Side-chain variants of a nanobody against an ABM domain protein

A phenylalanine on a helix, the only one in this site, makes a good landmark on our target, an ABM domain-containing protein from Pseudomonadota. The surface around it joins helical residues to a strand, with leucine and isoleucine side chains alongside a lysine and acidic residues. The binder is a 118-residue nanobody. Every structure and outcome here is a computed view of the interface, and none is a laboratory measurement.

Target sequence: MGIKFIVAVITTEPAHADAVEQALQAAVPAVRAEPGCIQYDLHRDQSKPGRFVMIEQWSNEQALKAHGEAEAFRKLSALLSGRASLEITDLAKIA

Starting nanobody: QVQLQESGGGLVQPGGSLRLSCAASGFTIFVYRMSWVRQAPGEGREWVSSILVIYGTVYYADSVKGRFTIARDNVKNTLYLLMDSLKSDDTAVYYCARTDIFGSPASWGQGTQVTVSS

Predicted structure:
């Protein structure tokens, strides 16, 4: 019933890097406005061009599920499909 | 290593039901897009259903909406396809697939045969 801690890693090929970064940046304000979004922060990996990390916290599982159904995620998925991969890590906070 | 093992296929009459299982090992399904894809004899592969497991979001091909249900058991690390009101057109080898959330790259199971005939 607690906060959901998520790390999402987005990886893109060089040909798509600018478009992917723009799509990710554009999604941030809308996702941050979603009910239960505590954190949604986009990072660029300084060591690996074309690798981005979204650091996320959601108030509960229902908020995370609602995010997966929201227009912002649907638009992002449509723009990134075929251009990037998205790998998710579901975390438990231990300290 | 990543493995997907389908089971539960068989011969069934039209109007019947089956439950397919896909046991996953070497990864946890929770953070992936998991899909069912089928291939009828002499045809290309046809997407059937997907679930974004962490979000609980489900998708169905129009041809199976209302008849098939995708489900999962995160503890058993297993994906299911509950098939009701089966038709002869549903005859195919059913494959389980894992992709990232955006649909690439795919890892595939070996398939389980479903045959719907009188």
């Amino acid at each position: 019933m607690g906060i959901k801690f998520i790390v999402a890693v987005i990886t893109t090929e060089p040909a798509h890097a600018d478009a992917v970064e723009q799509a990710l940046q554009a999604a941030v304000p809308a996702v941050r406005a979603e009910p239960g979004c505590i954190q949604y922060d986009l990072h660029r990996d300084q060591s690996k061009p074309g690798r981005f990390v979204m650091i996320e916290q959601w108030s509960n599982e229902q908020a995370l599920k609602a995010h997966g159904e929201a227009e912002a995620f649907r638009k992002l998925s449509a723009l990134l499909s075929g251009r990037a991969s998205l790998e998710i890590t579901d975390l438990a906070k231990i300290a | 290593q990543v493995q997907l093992q389908e089971s539960g296929g068989g011969l069934v009459q039209p109007g019947g039901s089956l439950r397919l299982s896909c046991a996953a090992s070497g990864f946890t399904i929770f953070v992936y897009r998991m899909s069912w894809v089928r291939q009828a004899p002499g045809e290309g592969r046809e997407w059937v259903s997907s679930i974004l497991v962490i979000y609980g979001t489900v998708y169905y091909a129009d041809s199976v909406k209302g008849r098939f249900t995708i489900a999962r058991d995160n503890v058993k690390n297993t994906l299911y396809l509950l098939m009701d009101s089966l038709k002869s057109d549903d005859t195919a080898v059913y494959y389980c697939a894992r992709t990232d959330i955006f649909g690439s790259p795919a890892s595939w199971g070996q398939g389980t045969q479903v045959t719907v005939s009188s």

Numbering is sequential along each chain and follows no antibody scheme. In the starting model, CDR1 rests F30 on target D90 and V31 on target I88. CDR2 sets I54 against target L64 and I88, while Y55 reaches the landmark, target F73. In CDR3, D100 and I101 hydrogen bond to the backbone of target L86, and F102 lies between helix and strand. Each round is compared with the reference, meaning the best design so far.

I'd call F to N at position 30 a predicted winner for binding the target. The phenylalanine ring lies against target D90, a poor chemical match for a carboxylate, whereas the asparagine amide hydrogen bonds to it. That polar pairing plausibly explains the gain, although binder I54 also picks up a contact with D90. N30 is carried forward.

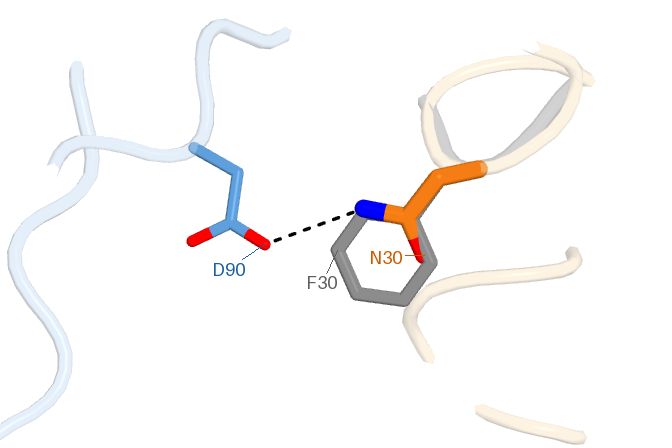
F to N at position 30 beside target D90, with the old side chain gray, the new one orange and the target blue. Dashes in these pictures mark polar contacts in a single prediction; a bond that most other predictions lack is treated as absent in the text.

Here F to D at position 102 sharply lowers predicted binding. The ring sits against target S77, L80, A84, S85 and L86, and with aspartate the nanobody has no reliable placement. I infer that a short, charged side chain is costly to bury among those leucines. The reference keeps F102.

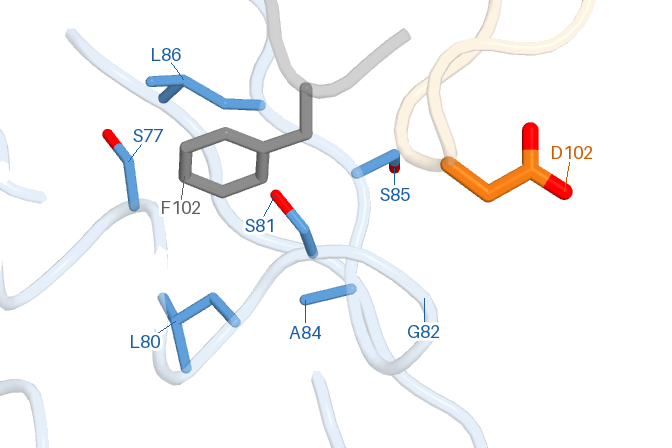
F to D at position 102, overlaid on the earlier pose, near target S77, L80 and L86.

Model output for Y to W at position 55 shows severely impaired binding. The tyrosine fits among target L64, H67, G68, F73 and I88, while the tryptophan variant yields no trustworthy complex. Being aromatic is apparently not enough, and the larger indole may not fit. Y55 stays.

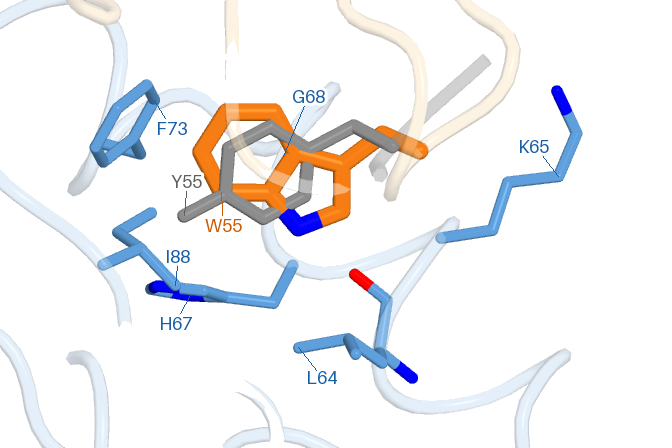
Y to W at position 55 among target L64, H67, G68, F73 and I88.

Our calculations indicate that I to L at position 54, together with F to I at position 102, strongly disfavors complex formation. L54 retains target L64, I88 and D90 and adds I6, while I102 touches the same residues as the phenylalanine. The contacts therefore do not explain the loss, and I cannot assign it to either substitution. Neither is kept.

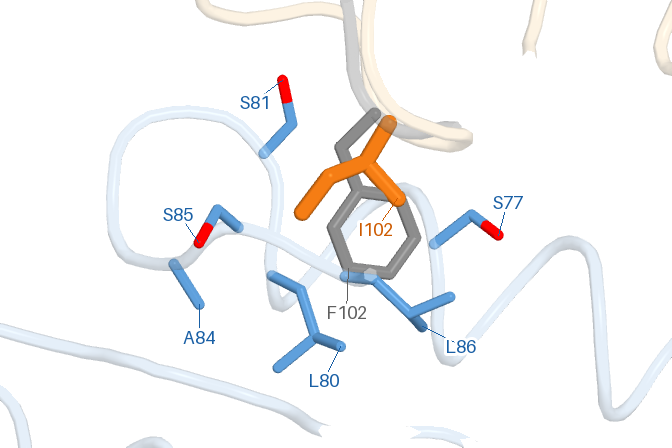
F to I at position 102 against target S77, L80, A84 and L86.

Relative to the reference, I to T at position 101 makes the nanobody a much poorer predicted binder. I101 forms a main-chain hydrogen bond with target L86 and lays its side chain on L86 and I88. Threonine could in principle make the same bond, yet its binding mode is uncertain, which suggests that the nonpolar side chain matters too. I101 remains.

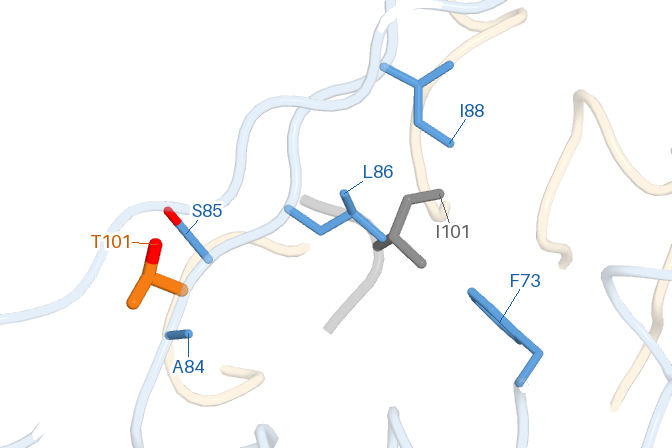
I to T at position 101, overlaid on the earlier pose, near target F73, L86 and I88.

Probably, Y to T at position 55 with I to Y at position 101 leaves the nanobody binding far less tightly, going by the prediction. Both original residues lean on target I88, and without them no dependable arrangement emerges. Shrinking one may leave a gap and enlarging the other may crowd the strand, but this round cannot separate those effects. Both are dropped.

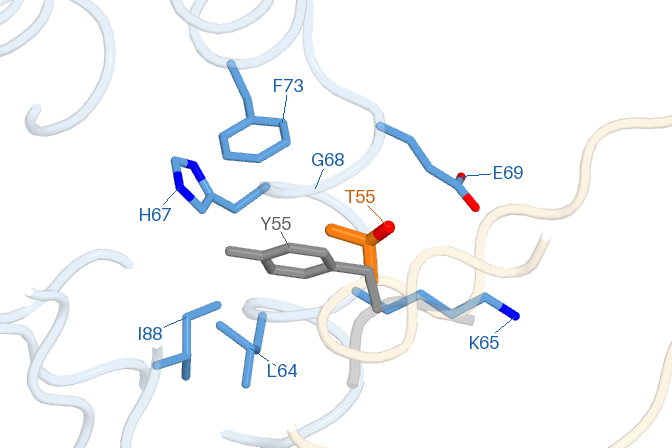
Y to T at position 55, overlaid on the earlier pose, near target L64, H67, F73 and I88.

I'd call T to V at position 57, paired with F to L at position 102, a winner for computed binding. Valine trades the threonine hydroxyl for a methyl group, keeping the contact with target E69 and adding G68. Leucine covers the same patch as the ring, from target S77 and L80 across to L86, so an aromatic residue appears unnecessary there. Either substitution could supply the gain, and both enter the reference.

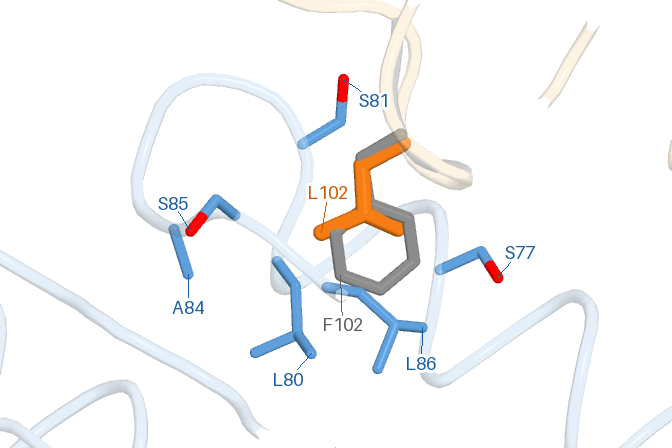
F to L at position 102 against target S77, L80, A84 and L86.

Here G to D at position 56 raises predicted binding. Glycine has no consistent contact with the target, but aspartate lies against target K65 and forms a salt bridge with it. The binder's framework R72 is also near that lysine, so the new negative charge may ease their repulsion as well. D56 is carried forward.

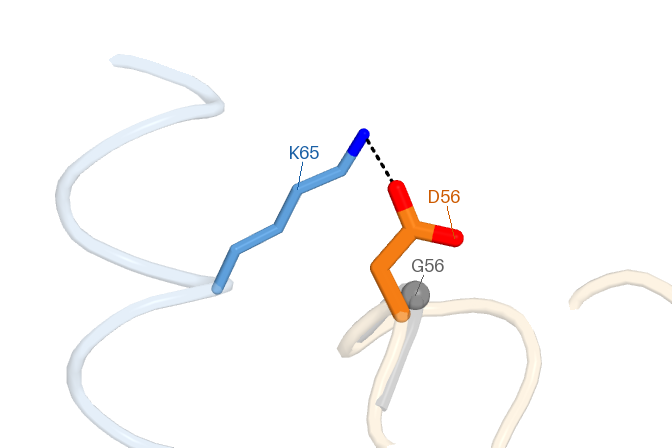
G to D at position 56 beside target K65.

Model output for L to W at position 102 points to impaired binding. The indole reaches target I10 and L76 and hydrogen bonds to S77, but gives up S85, and binder D100 now sits near the like-charged target E87. The bulky ring may shift the loop at a cost that outweighs its wider reach. L102 stays.

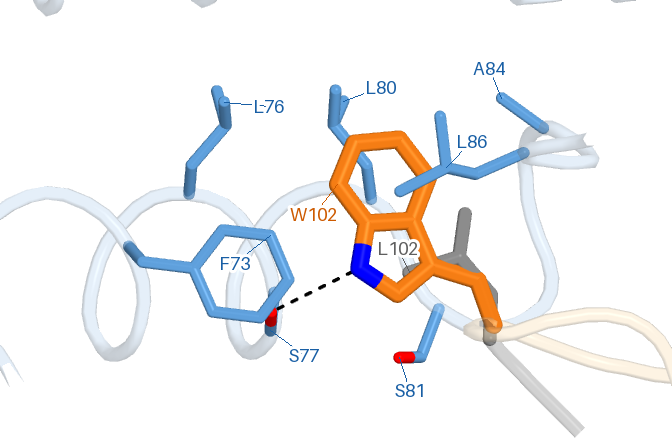
L to W at position 102 among target L76, S77, L80 and L86.

Our calculations indicate that Y to H at position 55 heavily disfavors the complex. Histidine retains a ring, but the variant cannot be placed with confidence. The smaller, more polar imidazole presumably fails to fill the tyrosine's space among target L64, F73 and I88. The reference is unchanged.

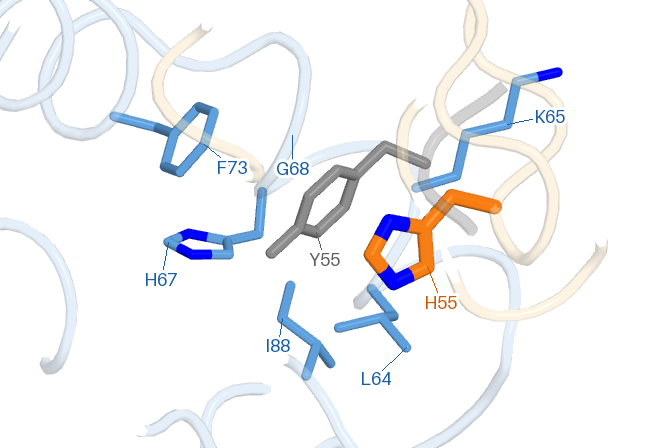
Y to H at position 55 among target L64, H67, F73 and I88.

Relative to the reference, Y to N at position 55 is predicted to make a far poorer binder. No credible docking is left to inspect. An amide offers hydrogen bonds but little of the broad surface that tyrosine spreads from target H67 and G68 to F73, which is the likely problem. Y55 is retained.

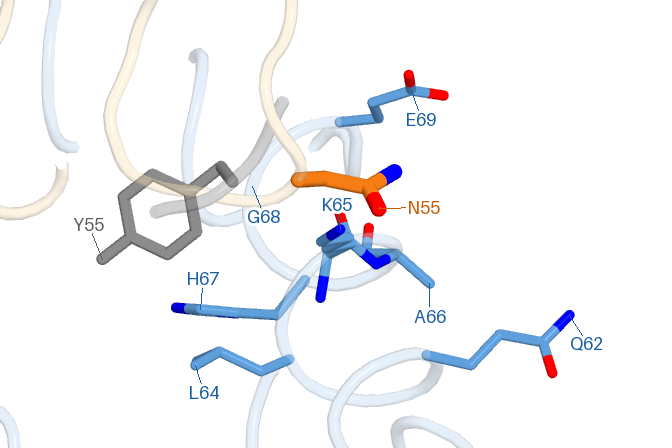
Y to N at position 55, overlaid on the earlier pose, near target L64, H67 and G68.

Probably, V to S at position 31 leaves the modelled nanobody binding much less tightly. Serine exchanges the valine's packing on target I88 for a hydrogen bond to that residue's backbone. Meanwhile, binder N30 loses its bond to target D90, and binder I54 comes off target L64. The new bond seems poor compensation for a nonpolar contact that may also steady its neighbors. V31 stays.

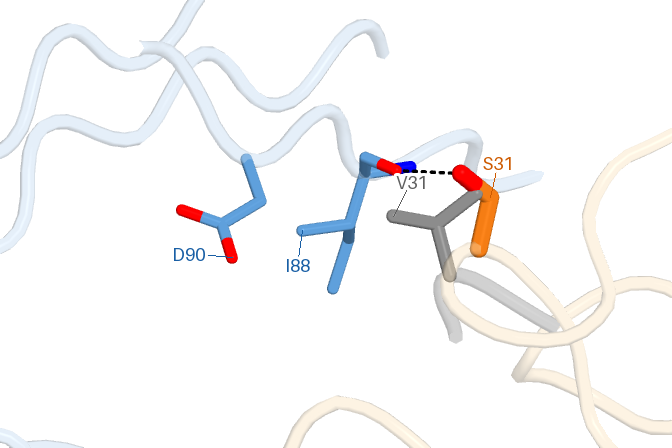
V to S at position 31 beside target I88 and D90.

I'd call D to P at position 56, with I to L at position 101, a heavy loser for predicted binding. The complex becomes too uncertain to read. Proline removes the charge that pairs with target K65 and restricts the loop backbone, while leucine moves the branch point of the side chain that rests on target L86 and I88. Either could be responsible, and neither is kept.

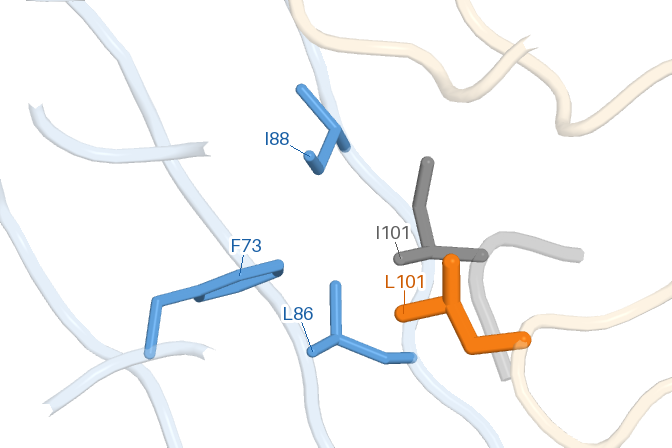
I to L at position 101, overlaid on the earlier pose, near target F73, L86 and I88.

Here L to H at position 52 greatly lowers computed binding. L52 only grazes target F73, so its direct contact hardly explains why the variant lacks a well-defined position on the target. The leucine may support the shape of CDR2, though that is conjecture. The reference keeps it.

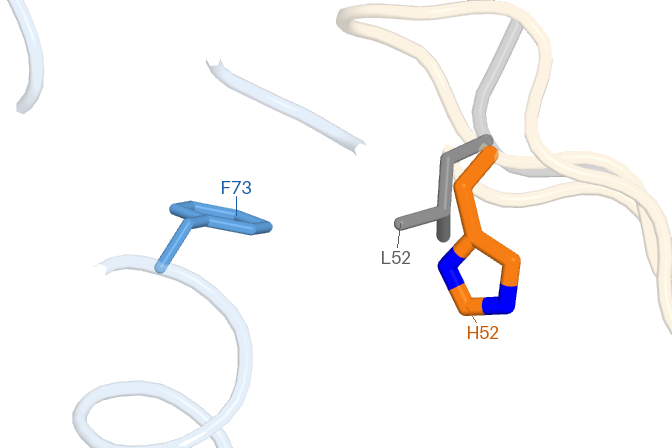
L to H at position 52, overlaid on the earlier pose, near target F73.

Model output for V to F at position 31, combined with L to F at position 102, shows badly impaired binding. The valine on target I88 and the leucine by target L80 and L86 both give way to rings, and no convincing complex results. Earlier references accommodate F102, so I suspect crowding at position 31, but that substitution is not tested alone. Both are discarded.

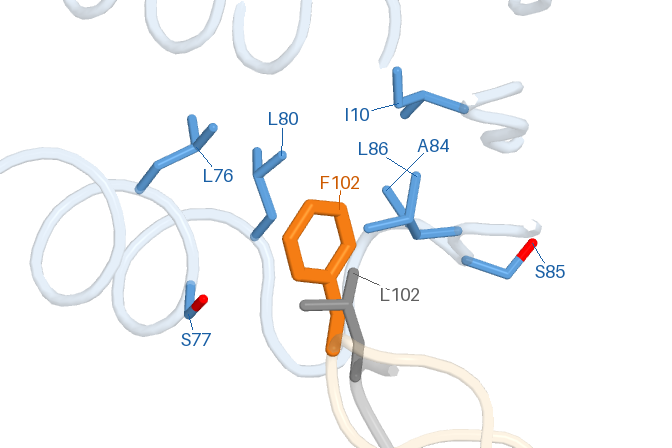
L to F at position 102 among target I10, L76, L80 and L86.

Our calculations indicate that N to H at position 30, with Y to L at position 55, strongly disfavors complex formation. H30 still hydrogen bonds to target D90 and also rests against it. L55 keeps target L64, F73 and I88 but loses H67 and G68, and binder I54 slips off L64. Reduced coverage of the helix would fit the other results at position 55, although the histidine may contribute. Neither is adopted.

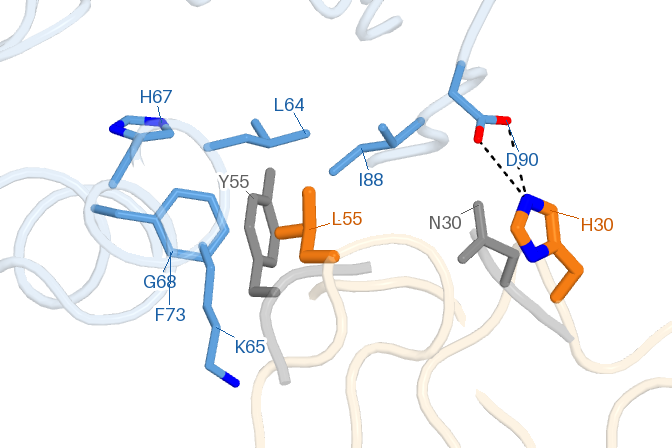
Y to L at position 55 and N to H at position 30, with target L64, H67, G68, F73, I88 and D90.

The best design in the series is the reference set in round eight, carrying N30, D56, V57 and L102. It ranks far above the start in predicted binding, and its interface is modelled with confidence.

Final nanobody: QVQLQESGGGLVQPGGSLRLSCAASGFTINVYRMSWVRQAPGEGREWVSSILVIYDVVYYADSVKGRFTIARDNVKNTLYLLMDSLKSDDTAVYYCARTDILGSPASWGQGTQVTVSS

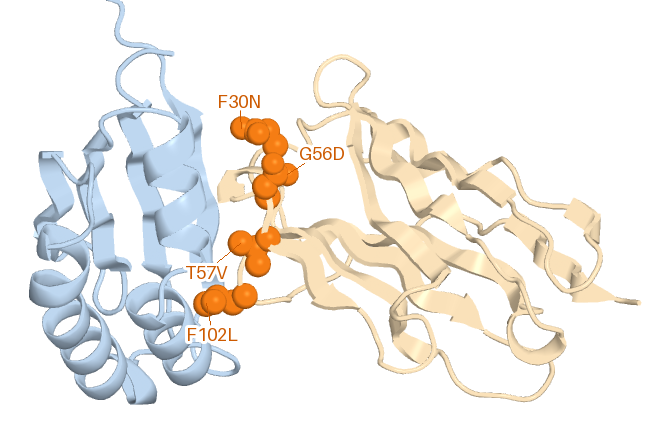
The whole final complex, with the target pale blue, the binder pale orange and side chains that differ from the start as orange spheres.

The predictions favor a closely fitted, largely nonpolar center. On the binder, that means tyrosine at position 55 to span target L64, H67, G68, F73 and I88, with V31, I54 and I101 gathered around target I88. Binder D100 and I101 hold the backbone of target L86 through hydrogen bonds. Position 102 suits a hydrophobic residue of moderate size, with leucine doing best in company with valine at position 57. The target's charged residues favor complementary partners: a hydrogen-bonding asparagine at position 30 for D90, and an aspartate at position 56 for K65.

The same predictions argue against replacing binder Y55, putting polar residues at positions 31, 52 or 101, or placing aspartate or tryptophan at position 102. Even swaps between similar hydrophobic residues deserve caution, and an added contact or hydrogen bond seems worthwhile only when the surrounding fit survives.